Scientist: The target is the endoribonuclease YbeY from Alphaproteobacteria, an enzyme involved in ribosomal RNA processing. What problem does this site pose for a small helical binder?

Colleague: It mixes two kinds of surface. Aromatic side chains on the target's strands offer broad greasy patches, while acids and a few bases sit close by. A binder has to cover the first without leaving charges badly matched on the second. These are the two chains, each numbered from its first residue.

Target, YbeY: MKEAEKDYKRWENKNFIVESSVISSLWDEVLISDFYKKINKVLNEIYEQLGLDYKNSKTLISISFSGDKKIMELNSYFRKKKSATNVLSFPSNYKFKNTLFLGDIIFSIETILKEAKRDHKTVENHLIHLFIHAVLHLLGYDHEKEEKAKIMENLEIQILSNLDIDNPYN

Starting binder, 68 residues: DELEELLEKLDDEIIELISEVLGISEDELYERIQKMRNDDPEFQLFQLRFISVLRLILEYKKEEKKKQ

The two are predicted to dock like this:
Amino acid sequence: MKEAEKDYKRWENKNFIVESSVISSLWDEVLISDFYKKINKVLNEIYEQLGLDYKNSKTLISISFSGDKKIMELNSYFRKKKSATNVLSFPSNYKFKNTLFLGDIIFSIETILKEAKRDHKTVENHLIHLFIHAVLHLLGYDHEKEEKAKIMENLEIQILSNLDIDNPYN
Amino acid sequence: DELEELLEKLDDEIIELISEVLGISEDELYERIQKMRNDDPEFQLFQLRFISVLRLILEYKKEEKKKQ
């Protein structure tokens, strides 16, 4: 049961590359496929809402569709927390030619499923929210203080509203 | 297995490009390549980033070839 399937996927348009690997076999292929069908609209909405100039370059985001075991190892090593979490994000600033490597996002399917059930959300909508949250972190937003947390939450709410997804903070 | 297939595509030019993108010396790059085959969390993030950079370089070189 330790052999992870490594299904590599890449989606690309003029301004974005999103690539991913499936590390945990618990991920539903339909869920991942539906996520990729929405990725263009989600990314455009994030960048337009923030007023970011992205049209003269390309931005690469790396995703690992992982599980609690792997995310706990990373959380312990990099964050000194001995617990699973729904998502980790690791900003980067590498550049090759006209492509900026924005960073890496690691999702845990077990935690995401538990949270979606607990909070009465579809798994897809919860995943989209967590992706937006992670990308905002990669772009330098944080929620260390209450004021900054409100700013970040309001951005998330507005972006989700434009995607017809209910406010996750109600 | 996928990592091993990608590693077979390395040459001196690609190593130099990865070293420049990641901002580490070629000696350190070779050292980290050897170590990233571990399940050690320290090298799991490096492995992800190495693979992404290598794929992008390979795609760039493929696109350059199509222009000839």

Scientist: How does the starting binder sit there?

Colleague: Mostly through its helix 4. L45, L56 and I57 cover target residues F78, F90, F96 and F101, while R49 reaches D104 and Q44 reaches E73. Helix 2 adds V21 on F96 and L22 on Y94. All of this, structures and binding outcomes alike, is estimated by computation; nothing has been measured.

Scientist: Take the starting binder as the template, then. Does combining L22V, Q44R and R49Q tend to improve or spoil binding?

Colleague: Neither, by prediction: it ranks about level, so the template stays. In the template, R49 hydrogen-bonds to the backbone of F90 and P91, packs on Y94 and forms a salt bridge with D104. Q49 keeps only the Y94 packing. Meanwhile R44 gains a salt bridge with E73, where Q44 had a hydrogen bond, and V22 still packs on Y94. The new charge pair may offset the lost one, though the three mutations can't be separated.

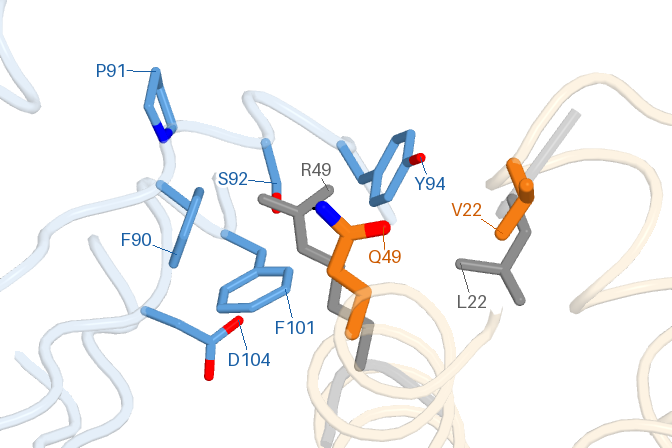
Close-up of R49Q and L22V, with the old side chains gray, the new ones orange and the target's F90, P91, S92, Y94, F101 and D104 blue. Throughout, dashed lines are the polar contacts of just the one model drawn; the text follows the consensus of the predictions, so the two can differ.

Scientist: Does E42M with R49H make this a better binder?

Colleague: No, a far worse one in the predictions, so the template is unchanged. E42, near the start of helix 4, packs on the target's Y77, and M42 does too. H49 still packs on Y94 and hydrogen-bonds to D104, but the bonds to the F90 and P91 backbone are gone. That loss may contribute, yet the design with Q49 also lacked them and held level. The contacts don't explain so large a drop.

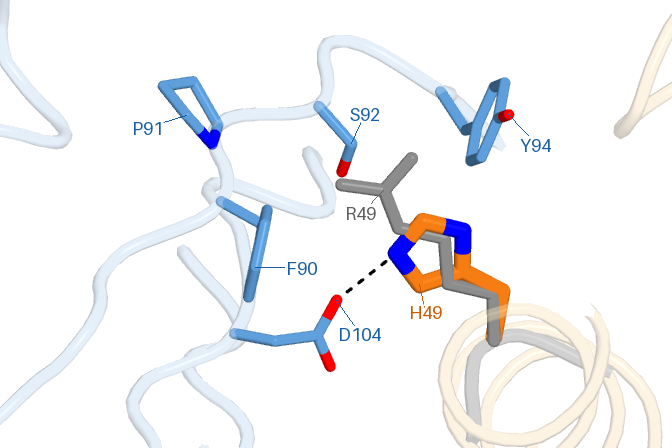
Close-up of R49H with the target's F90, P91, S92, Y94 and D104.

Scientist: Is the trio P41F, Q44R and R55M bad news for binding?

Colleague: Yes, very bad news as modelled, and the template stands. P41 opens helix 4 against E73, Q44 bonds to E73 and packs on L74, and R55 lies further along on Y8. With all three changed, the model settles on no reliable placement, so there are no new contacts to interpret. M55 does give up a positive charge and F41 is much bulkier than proline, but nothing here says which mutation is at fault.

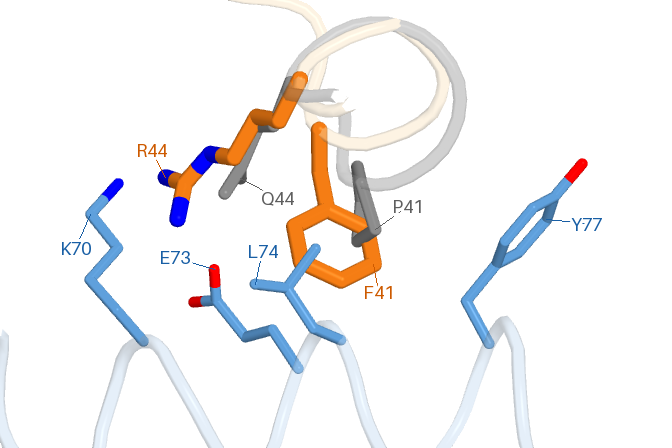
Close-up of Q44R and P41F, the variant laid onto the earlier design's pose, with the target's K70, E73, L74 and Y77.

Scientist: Are V21Y, Q44R and R49Y tolerated together without loss of affinity?

Colleague: No, the predicted affinity falls heavily, and the template remains. V21 is a small greasy residue on helix 2, resting on F96. Y21 is far larger, and Y49 replaces a charged side chain with an aromatic one that can't form a salt bridge with D104. Crowding at 21 is a plausible cause, but again no dependable placement emerges, so it can't be checked against contacts.

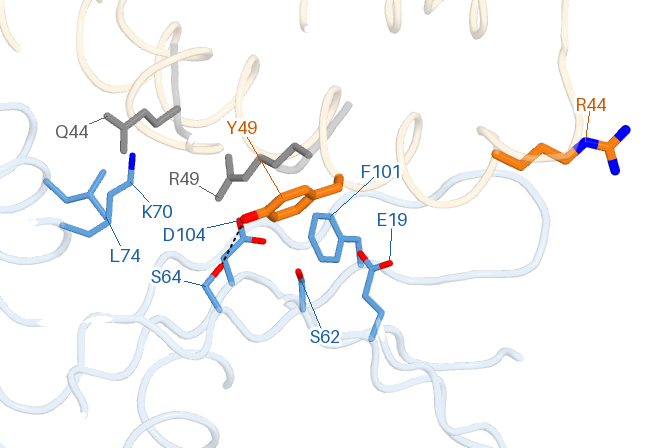
Close-up of R49Y and Q44R with the target's E19, S62, S64, K70, L74, F101 and D104.

Scientist: Would Q47H plus R49E compromise the hold on the target?

Colleague: Likely yes: the modelled binding is worse, though not drastically so, and the template is kept. Q47 has only a marginal contact with K6, and H47 has no stable one. At 49, glutamate packs on Y94 and F101 and hydrogen-bonds to Y94, but its negative charge now sits near D104, where R49 had an opposite charge. That repulsion probably costs something.

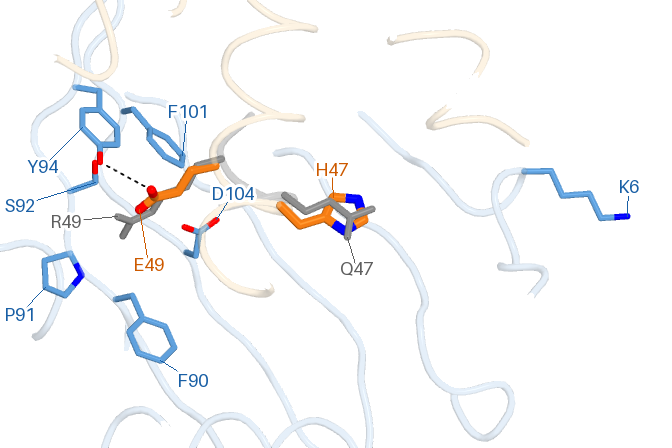
Close-up of R49E and Q47H with the target's K6, F90, P91, S92, Y94, F101 and D104.

Scientist: Does L45I with L56I tend to improve or spoil binding?

Colleague: It tends to improve it, according to the predictions, and both mutations go into the template. These residues lie on the greasy face of helix 4. I45 keeps F78 and F90, gains L74 and leaves D104; I56 keeps F96 and F101, gains L60 and leaves T99. Nearby, R55 now pairs with E19 and E59 with R10. The isoleucines may suit the greasy surface better, but neither was tried alone.

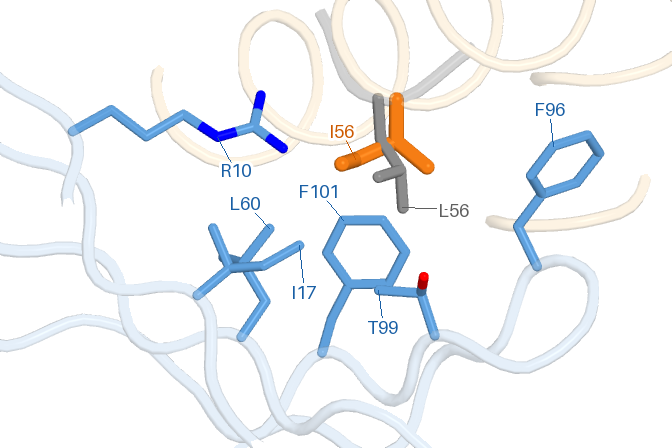
Close-up of L56I with the target's R10, I17, L60, F96, T99 and F101.

Scientist: On that new template, does D1N with R49D make a better binder?

Colleague: No, a far worse one by prediction, so neither mutation is carried forward. Residue 1 is at the loose front end and has no stable target contact; N1 only grazes F96. The larger change is at 49: D49 loses the bonds and packing of R49 and instead lies on I23, as the whole binder shifts. P41 and Q44 lose E73 as well. Swapping a long positive side chain for a short negative one may have undone the old anchor.

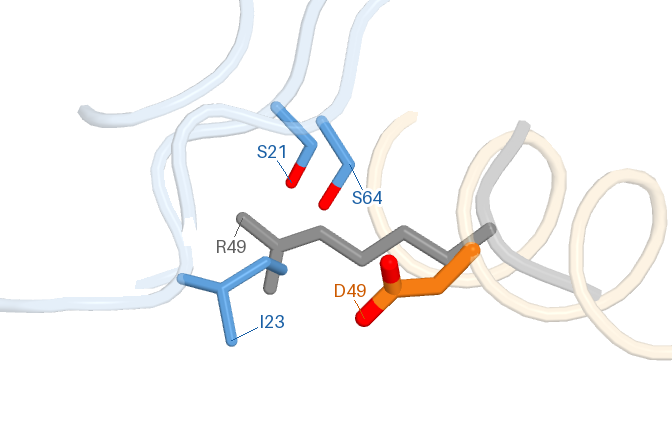
Close-up of R49D, the old binder laid onto the new pose, with the target's S21, I23 and S64.

Scientist: Suppose L22M joins the same two, giving D1N, L22M and R49D. Is that bad news for binding?

Colleague: No, it's good news: the prediction is better than the template, and all three mutations are adopted. D49 now hydrogen-bonds to S92 and packs on Y94, despite lying near the like-charged D104. M22 packs on Y94, as L22 did, and L48 gains D104, while Q44 loses its bond to E73. Only L22M separates this design from the previous one, so methionine makes the difference in this setting. Perhaps its flexible side chain fits better beside D49, but the contacts don't prove that.

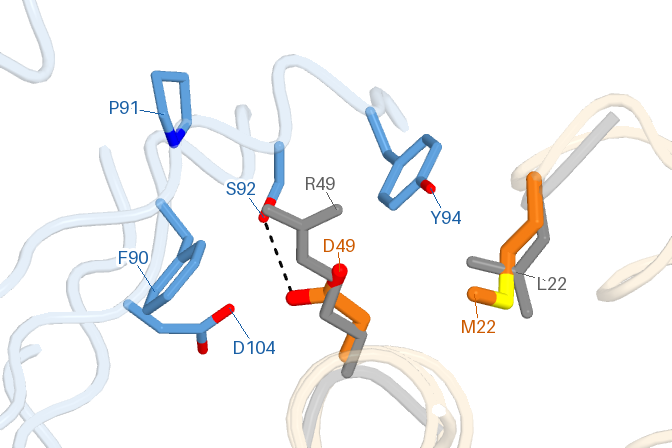
Close-up of R49D and L22M with the target's F90, P91, S92, Y94 and D104.

Scientist: With those in place, are S19A, Q44E and V53I tolerated without loss of affinity?

Colleague: No, some predicted affinity is lost, and the template stays. S19 on helix 2 touches nothing on the target, before or after. Q44 packs on K70 and L74. E44 forms a salt bridge with K70, yet drops L74 and brings a negative charge near E73. I53 keeps V53's packing on F101 and adds Y94. The clash of like charges at E73 is the likeliest cost, though the mutations came together.

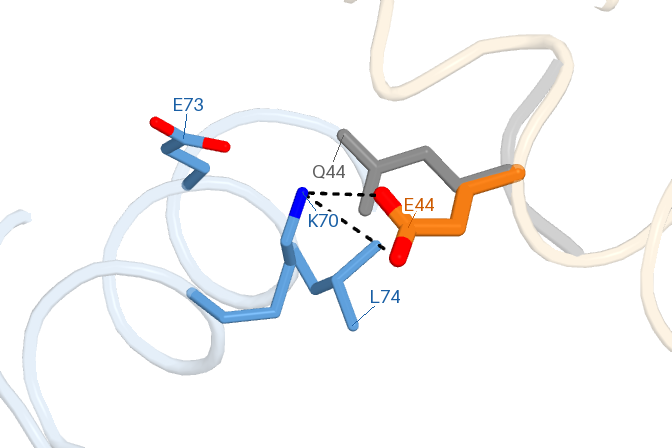
Close-up of Q44E with the target's K70, E73 and L74.

Scientist: Would D12P, S19A and Q44E compromise the hold?

Colleague: Likely yes; the predicted hold is worse, and the template is unchanged. E44 this time keeps L74 as well as its K70 salt bridge, but still sits near E73. D12 and S19 have no stable target contact in either version. Proline commonly disrupts a helix, so P12 could disturb helix 2. Further off, E59 loses R10, and both V53 and I56 lose F101. Which mutation does the damage remains open.

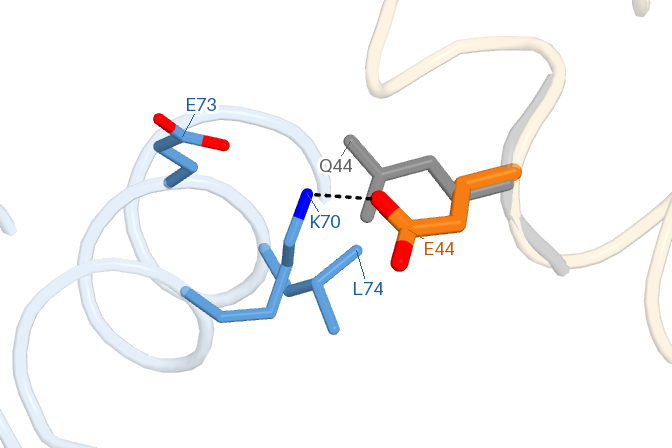
Close-up of Q44E with the target's K70, E73 and L74.

Scientist: Does F50A with I57V tend to improve or spoil binding?

Colleague: It tends to spoil it, and severely, in the predictions; the template holds. I57 packs on F96 from helix 4, and valine is only slightly smaller. F50 has no stable target contact, so its large side chain may matter to the binder's own packing instead. That is a guess, because the model gives no trustworthy placement for this design.

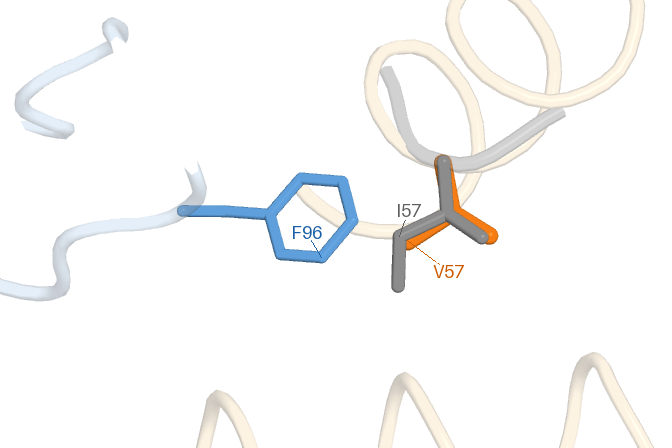
Close-up of I57V with the target's F96.

Scientist: Does V21T with V53I make it a better binder?

Colleague: No, it's predicted to be no different, so the template isn't replaced. V21 packs on Y94 and F96; the more polar T21 only brushes them and K95. I53 keeps F101 and adds Y94. A gain at 53 may balance a loss at 21, but the pair can't show that.

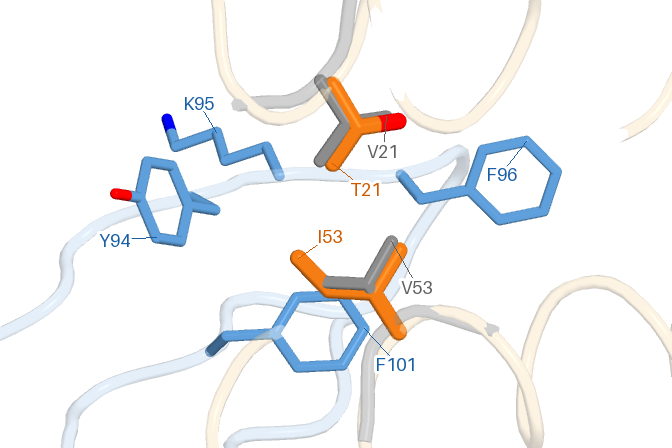
Close-up of V21T and V53I with the target's Y94, K95, F96 and F101.

Scientist: Are M22I, D49S and I56L together bad news?

Colleague: Yes, the modelled binding is far worse, and the template stays. I22 still packs on Y94. S49 loses D49's hydrogen bond to S92 and its Y94 packing, touching F101 instead. L56 keeps F96 and T99 but gives up L60 and F101, and E59 loses R10. Less cover over the greasy patch may be part of it, with no single mutation to blame.

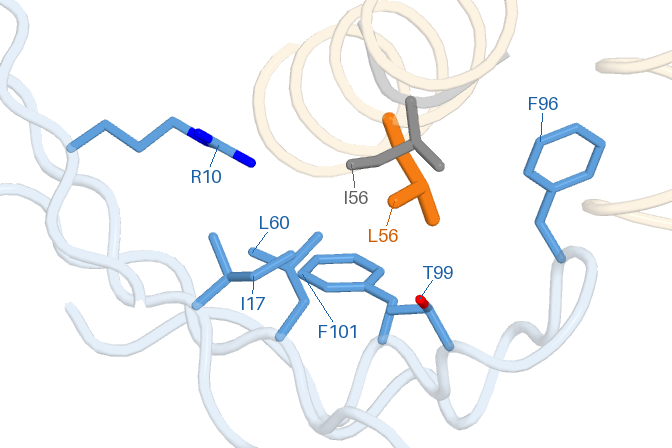
Close-up of I56L with the target's R10, I17, L60, F96, T99 and F101.

Scientist: Are M22Q, Q44A and S52P tolerated without loss of affinity?

Colleague: No, predicted affinity drops sharply, and the template is retained. S52, midway along helix 4, hydrogen-bonds to E19 and packs on F101. P52 packs on L60 and F101 but loses the bond, and proline is a poor fit inside a helix. A44 barely reaches K70 and L74, while Q22 still packs on Y94. The proline is a strong suspect, not an isolated cause.

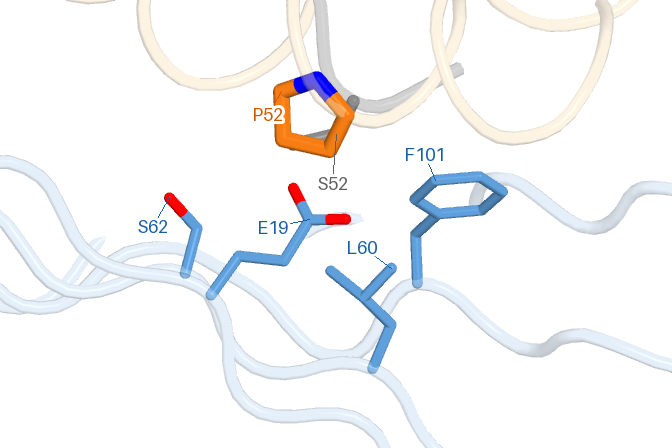
Close-up of S52P with the target's E19, L60, S62 and F101.

Scientist: Would V21T with I57V compromise the hold?

Colleague: Unlikely; the predicted hold stays about the same, and so does the template. T21 keeps F96 but loses Y94, and V57 still packs on F96. Both replacements are modest in size, which may be why they pass. I57V also appeared in the failed design with F50A, so this result shifts suspicion towards F50A there.

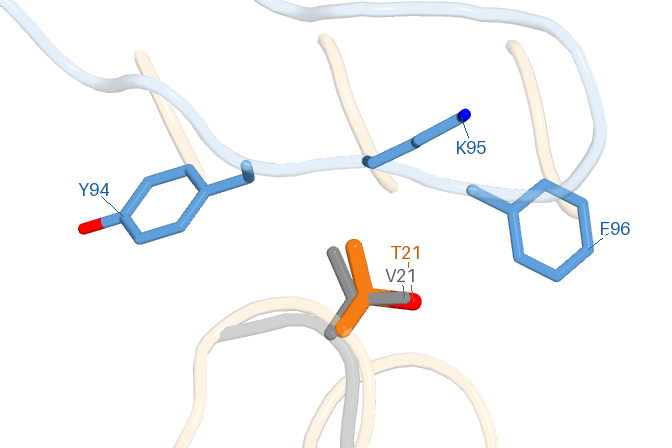
Close-up of V21T with the target's Y94, K95 and F96.

Scientist: And Q44N, S52N and E59A: do they tend to improve or spoil binding?

Colleague: They tend to spoil it badly, by prediction, so the template stands. It relies on Q44 against K70 and L74, S52 bonded to E19, and E59 paired with R10. A59 can't form that salt bridge, which may hurt. The model finds no convincing placement, however, so the separate effects stay hidden.

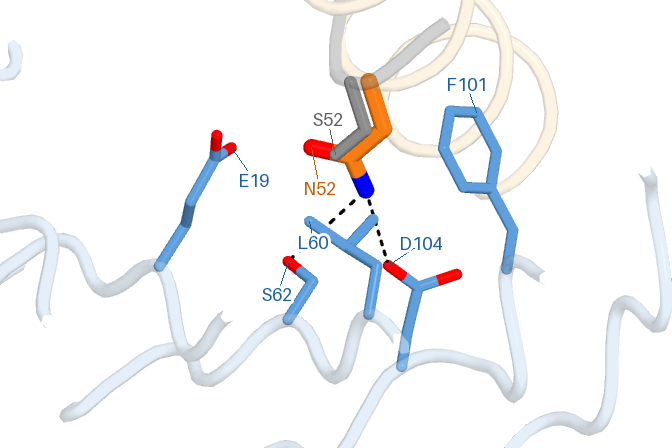
Close-up of S52N with the target's E19, L60, S62, F101 and D104.

Scientist: Which design is the overall best, then?

Colleague: The one carrying D1N, L22M, L45I, R49D and L56I, which is predicted to bind far better than the starting binder.

Best design: NELEELLEKLDDEIIELISEVMGISEDELYERIQKMRNDDPEFQIFQLDFISVLRIILEYKKEEKKKQ

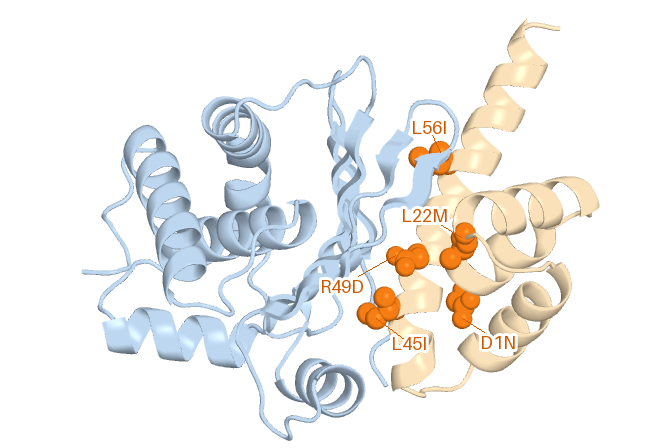
The whole final complex, with the target pale blue, the binder pale orange and the side chains that differ from the start shown as orange spheres.

Scientist: What does this target want from a binder?

Colleague: The predictions favor a greasy strip on helix 4, with isoleucine at 45 and 56 over L74, F78, F90, L60, F96 and F101. Position 57 wants a branched greasy residue on F96; valine there held level once. At 21, valine or threonine serves, while tyrosine appeared only in a failed combination. V53 can probably become isoleucine, given one level result and one worse one in mixed company.

Scientist: And the polar positions?

Colleague: Position 49 depends on its partner at 22. Arginine works with L22, and aspartate works with M22 but fails with L22. Glutamine held level alongside V22 and R44, whereas histidine, tyrosine, glutamate and serine all came in poorer designs. At 44, keep the neutral glutamine near K70 and L74: glutamate, close to E73, was in two worse designs, and arginine gave mixed results. The predictions also favor keeping S52 for E19, R55 for E19 and Y8, and E59 for R10.

Scientist: What should be avoided?

Colleague: Prolines within the helices, and added acids near E73 or D104 unless, like D49, they find a compensating contact. Leave F50 alone too, even though it doesn't touch the target. Most of these warnings come from combined mutations, so they are leads to test one at a time.